The target was an anti-sigma factor antagonist from Acidobacteriota.

Target sequence: MPPARGADSPFPRGSSISRGSDGAMEISLRQANGVHIVDVRGRLVIGASSDQLHQALTKLAESGARKIVLNLNDVAQIDSSGISAVVRHSISLGREGGVLRLVCGPGRVRDALTVTRLVEAIPTFETEAAALTGLA

Starting nanobody (VHH) binder, numbered sequentially along the chain: QLQLVESGGGLVQPGGSLRLSCEASGFTISNLINYWYRQAPGKQRELVAFIVGEDLTNYADSVKGRFTISRDNAKNTVYLQMNSLRPEDTAIYYCVTGYLRNSRVELYWGKGTPVTVSS

All structures and binding effects described here were inferred by computation rather than measured.

The first mutant carried Y99D, replacing a CDR3 tyrosine that only grazed target S80. Relative to the starting design, which served as the template until a mutant outranked it, Y99D greatly weakened the predicted association. No reliable binding pose was obtained. So light a contact did not explain the loss, although the ring may have supported the shape of the loop.

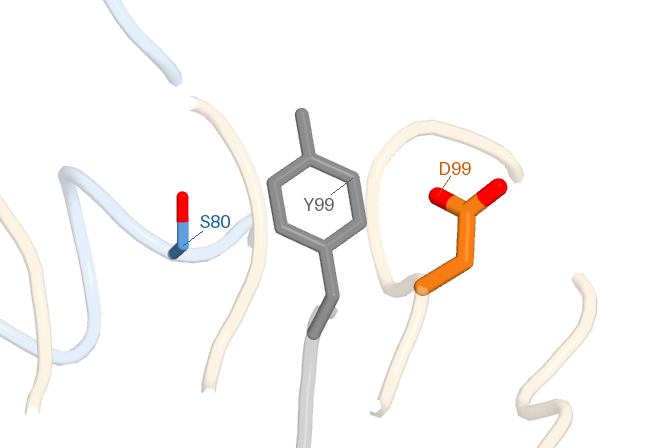
Y99D beside target S80, with the old side chain in gray, the new one in orange and the target in blue. Only one of the repeated predictions is pictured each time, with dashes for its possible hydrogen bonds; the description keeps to bonds found in a majority of the models.

S103H replaced a CDR3 serine that hydrogen-bonded to the backbone of target I78 through both its own backbone and its hydroxyl, and lay against target R108. The predicted interface was far poorer than that of the template. The mutant could not be placed with confidence; histidine was perhaps too bulky for such a close approach of two backbones.

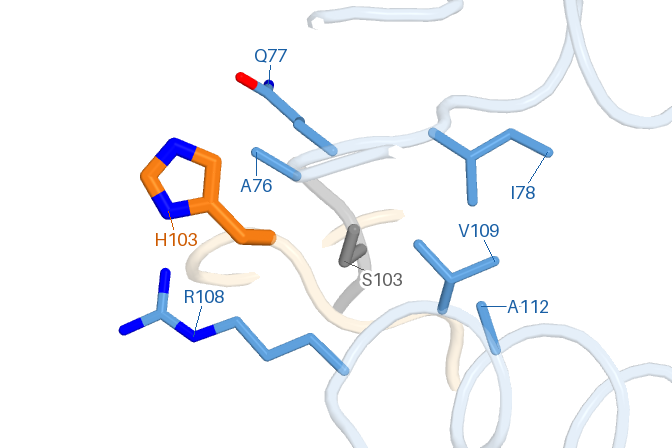
S103H with target A76, Q77, I78, R108, V109 and A112.

V52I enlarged a CDR2 valine that rested on target V87 and L118. With this replacement, the binder's hold was predicted to loosen. No dependable pose emerged. Because both side chains are nonpolar and branched, the extra carbon was a likelier cause than any change in chemistry.

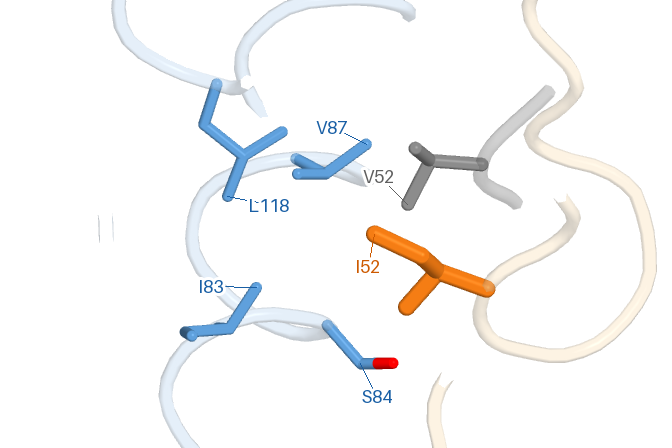
V52I with target I83, S84, V87 and L118.

E54K reversed the charge of a CDR2 glutamate that, like binder D55, formed a salt bridge with target R95. The mutant was expected to bind less avidly than the template. Its placement was uncertain, but lysine presumably turned an attraction to the arginine into a repulsion.

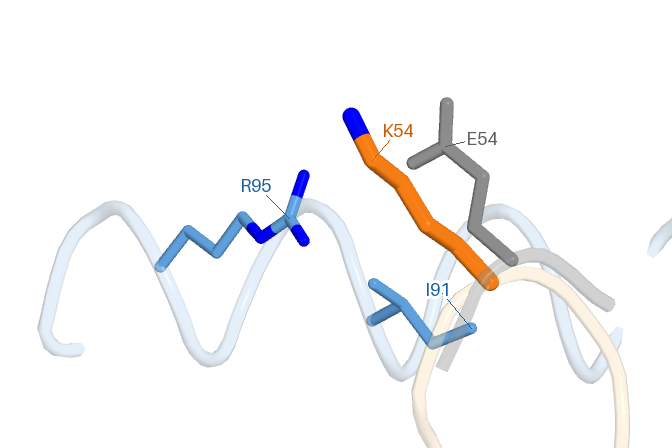
E54K with target I91 and R95.

L100H altered a CDR3 leucine that nestled among target I78, D79, S80, I83 and A112 while its backbone hydrogen-bonded to S80. In the prediction, it bound far worse than the template. The new contacts could not be assigned, but a flat, polar imidazole probably suited this largely nonpolar site poorly.

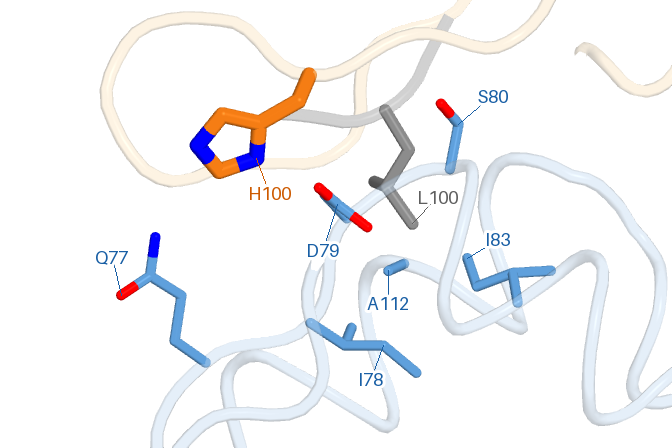
L100H with target Q77, I78, D79, S80, I83 and A112.

I33L+L56D changed a CDR1 isoleucine touching target T116 and L118, and a CDR2 leucine covering target V87, I91, A121 and I122. The pair was predicted to reduce affinity sharply compared with the template, and gave no trustworthy pose. Burying a carboxylate against a hydrophobic patch was a plausible cause, although neither replacement was examined alone.

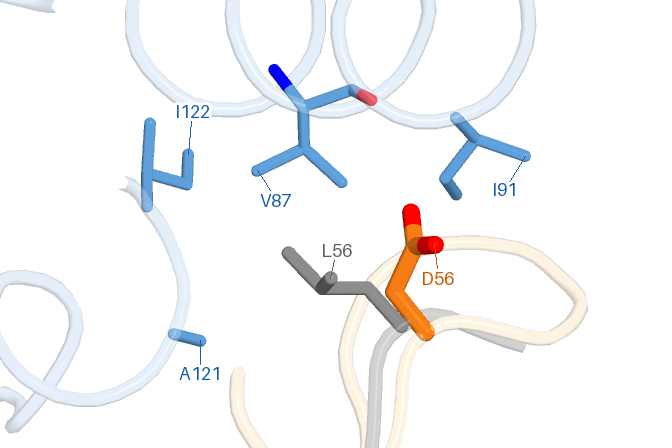
L56D, overlaid on the template's pose, with target V87, I91, A121 and I122.

V105T exchanged a methyl group for a hydroxyl on a CDR3 valine that contacted target A112, V115 and T116. The modelled association was much weaker than that of the template, and the bound arrangement was unresolved. Since threonine nearly matches valine in shape, the added polarity was the likely difficulty.

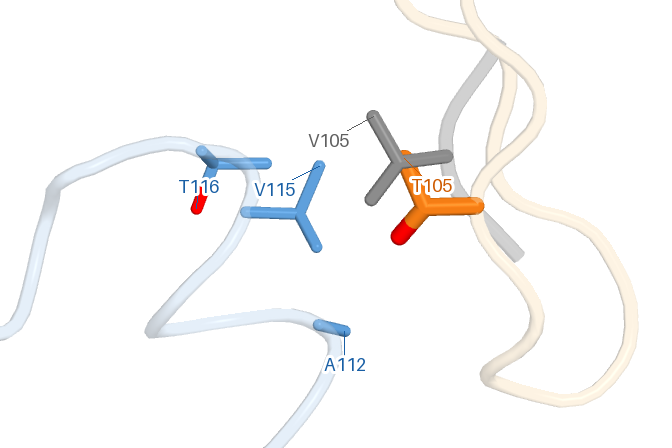
V105T with target A112, V115 and T116.

N31G+L107F replaced a CDR1 asparagine that brushed target S80 and a CDR3 leucine with no persistent target contact. The predicted interface was better than that of the template, and this mutant took its place. G31 still only brushed S80, whereas F107 lay against target V115; binder V105 lost its contact with target A112. The larger ring may have reached nonpolar surface that leucine missed, but this comparison could not apportion the gain.

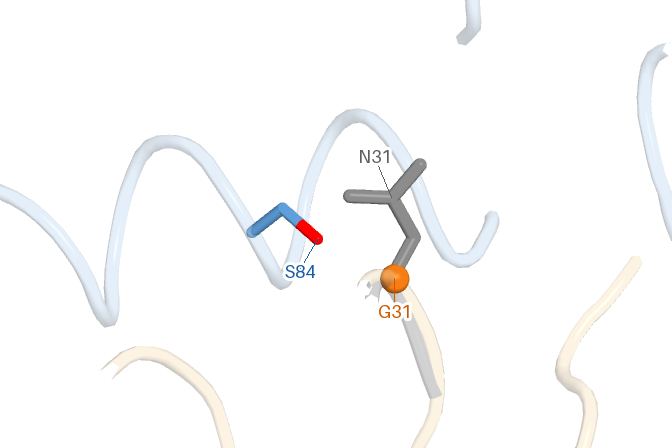
N31G near target S84, with the earlier binder overlaid on the mutant's pose.

L56M+Y108M put methionine in place of the leucine covering target V87, I91, A121 and I122, and of a CDR3 tyrosine that did not consistently touch the target. The computed hold was far looser than the template's, with no reliable pose. A flexible, unbranched chain may have fitted the patch less well, or removing the tyrosine may have unsettled CDR3.

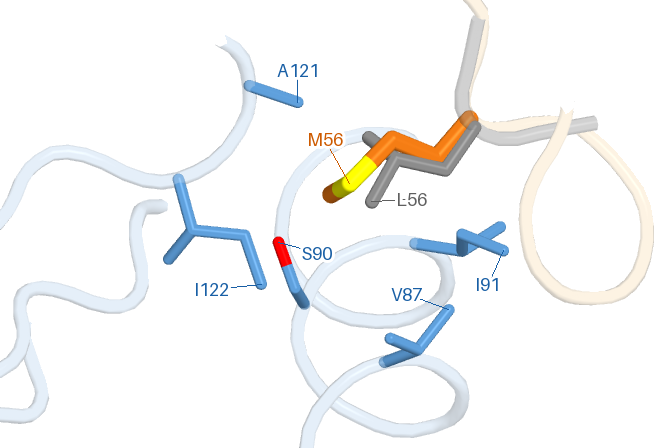
L56M, overlaid on the template's pose, with target V87, S90, I91, A121 and I122.

N58K replaced a CDR2 asparagine that hydrogen-bonded to the backbone of target E120. With it, the binder was expected to bind more avidly, and the mutant became the template. K58 kept the backbone bond and lay along E120, while binder framework residue Y37 gained a hydrogen bond to target R117. A long, positive side chain plausibly suited the neighborhood of a glutamate, although no salt bridge was modelled.

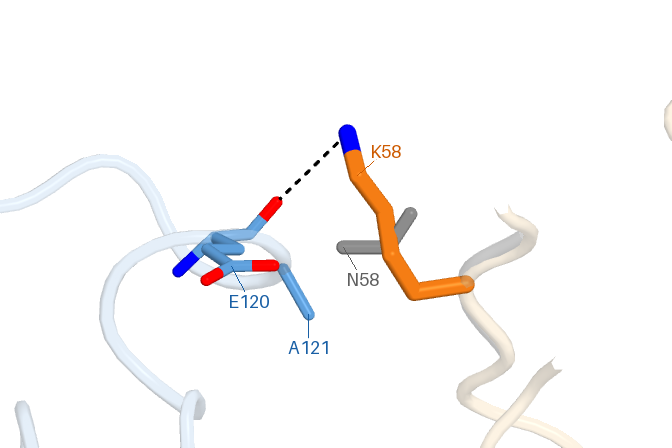
N58K with target E120 and A121.

F107L restored the starting leucine in place of the phenylalanine resting on target V115. This mutant was computed to bind worse than the template. L107 made no lasting target contact, which suggested that the ring's reach to V115 was useful in itself. Whether N31G also contributed remained open.

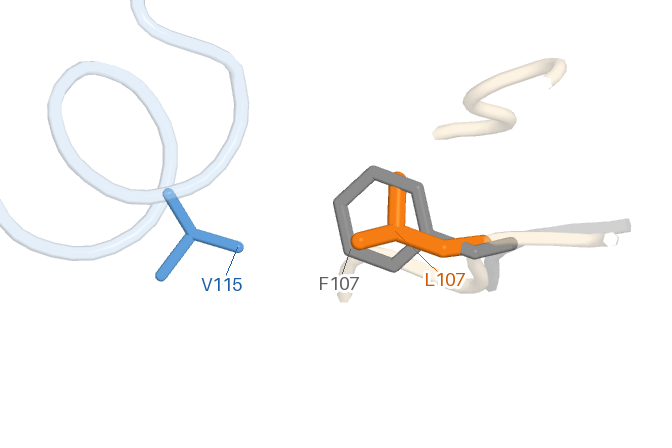
F107L with target V115.

V52I was examined again in the current template, where the valine still touched target V87 and L118. It was predicted to reduce affinity greatly. I52 kept V87 but lost L118, and binder I33 lost L118 as well. Together with the earlier V52I mutant, this pointed to a snug site where one additional carbon could disturb neighboring packing.

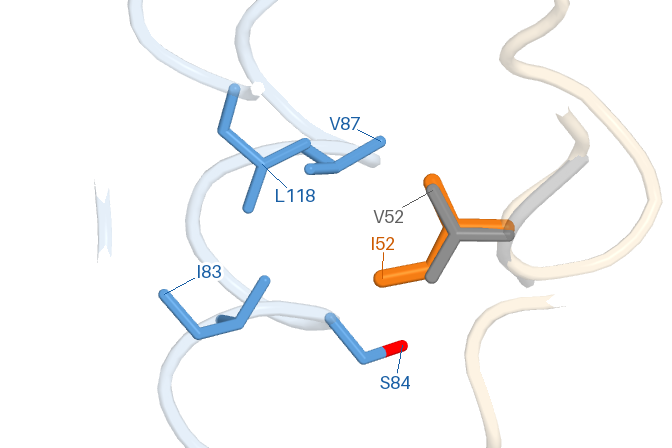
V52I with target I83, S84, V87 and L118, the earlier binder overlaid on the mutant's pose.

F50L removed a CDR2 aromatic ring that lay against target R117 and A121. Relative to the template, it markedly weakened the predicted association. L50 retained only R117, and binder L100 lost its contacts with target I78 and A112. The ring may therefore have helped to seat the whole binder, in addition to covering its own part of the surface.

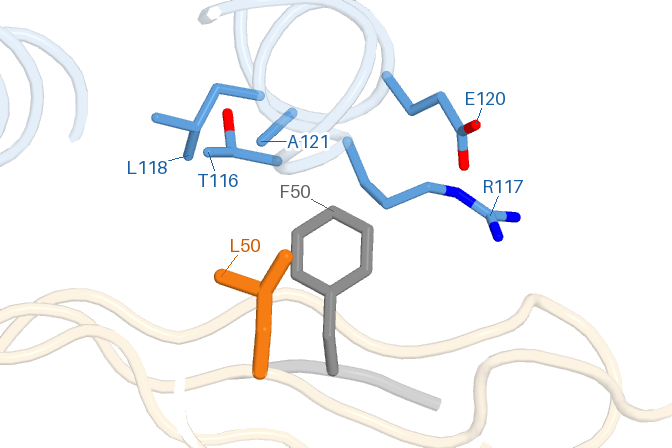
F50L with target T116, R117, L118, E120 and A121.

G53A+F107L added a methyl group to a CDR2 glycine that skimmed target V87 and I91, and removed the ring touching target V115. The computed interface was far poorer than that of the template. A53 only lightly touched target V87, R88 and I91, L107 had no stable contact, and the bond from binder Y37 to target R117 disappeared. F107L alone had cost less in the same template, so alanine probably added a penalty, perhaps by restricting a backbone shape available to glycine.

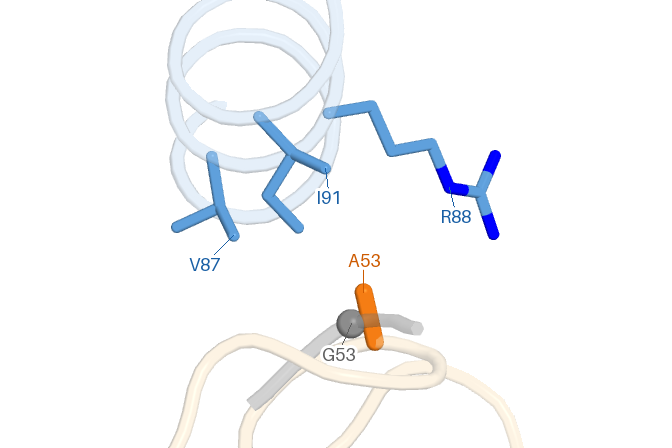
G53A with target V87, R88 and I91.

L100K+F107H replaced the leucine seated among target I78, D79, S80, I83 and A112, together with the phenylalanine on target V115. With both present, the binder's hold was predicted to loosen greatly, and no pose could be trusted. Both replacements put polar groups at largely nonpolar contacts, a likely cost consistent with L100H, but their separate shares were unknown.

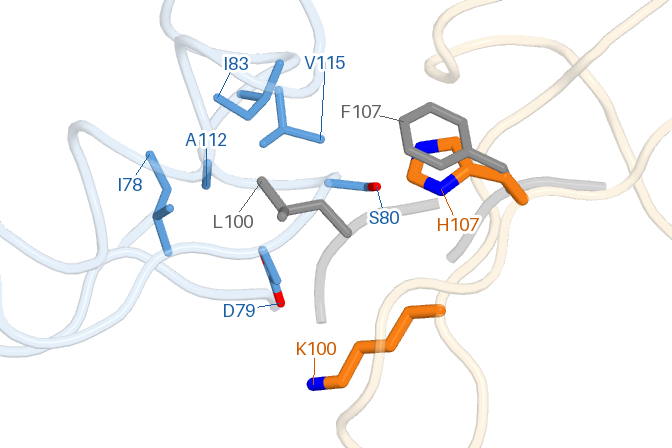
L100K+F107H, overlaid on the template's pose, with target I78, D79, S80, I83, A112 and V115.

L100I moved the branch point of the same leucine, which touched target I78, D79, S80, I83 and A112. The mutant was expected to bind more avidly than the template and was carried forward. I100 kept the backbone hydrogen bonds to S80 and the packing with I78, D79 and I83, while trading packing with S80 and A112 for target T116. Unlike histidine and lysine, isoleucine preserved the aliphatic character, and its shape apparently fitted the site better than leucine's.

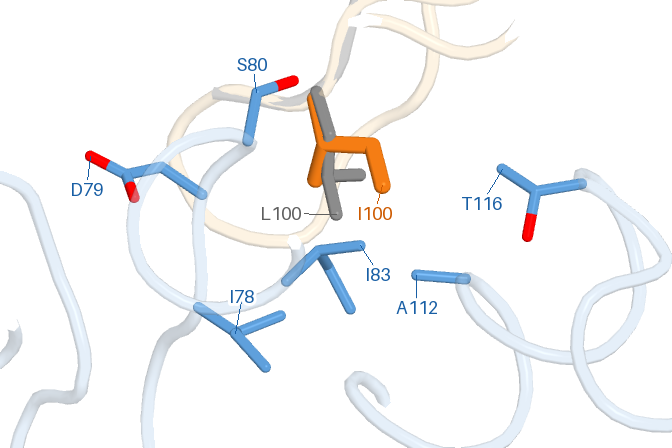
L100I with target I78, D79, S80, I83, A112 and T116.

S103D+F107L replaced the serine that bonded to the backbone of target I78 and touched target R108, along with the phenylalanine on target V115. It was predicted to bind far worse than the template. D103 nevertheless kept the bonds to I78, touched target Q77 and formed a salt bridge with R108, while L107 lost V115 and binder N102 no longer packed against Q77. The salt bridge apparently did not offset these losses, although the effect of aspartate alone was not established.

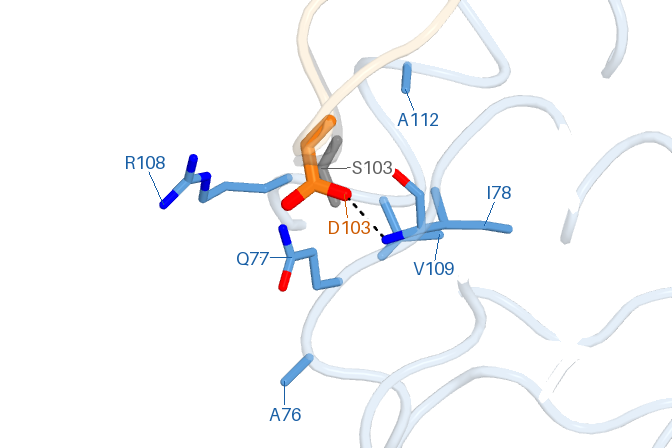
S103D with target A76, Q77, I78, R108, V109 and A112.

The highest-ranked design of the series carried N31G+N58K+L100I+L107F. It was predicted to bind far better than the starting design, and its interface was modelled with confidence.

Final sequence: QLQLVESGGGLVQPGGSLRLSCEASGFTISGLINYWYRQAPGKQRELVAFIVGEDLTKYADSVKGRFTISRDNAKNTVYLQMNSLRPEDTAIYYCVTGYIRNSRVEFYWGKGTPVTVSS

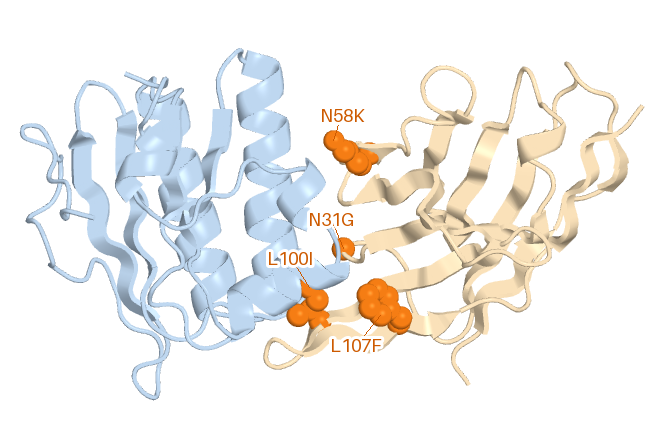
The whole final complex, with the target in pale blue, the binder in pale orange and the side chains that differ from the start as orange spheres.

Taken together, the predictions favored a binder that covered the target's helices with closely fitted nonpolar side chains. In CDR3, these were isoleucine at 100 against target I78, I83 and T116, valine at 105, and phenylalanine at 107 reaching target V115. In CDR2, they were an aromatic ring at 50 over target R117 and A121, and a compact valine at 52 on target V87 and L118. Binder I33 and L56 completed this surface, with glycine retained at 53, although these three positions were varied only in double mutants.

The favored polar contacts lay around this core. A small serine at binder position 103 and the backbone at 100 bonded to target I78 and S80, respectively, and binder N102 bonded to target Q77. Acidic residues at 54 and 55 faced target R95, lysine at 58 met target E120, and binder Y35 and Y37 bonded to target T116 and R117. The predictions argued against polar side chains at 100 or 105, a positive charge at 54, extra bulk at 52, histidine at 103, and leucine in place of the rings at 50 or 107. Even conservative replacements shifted predicted binding in both directions, so side-chain shape appeared to matter as well as hydrophobicity.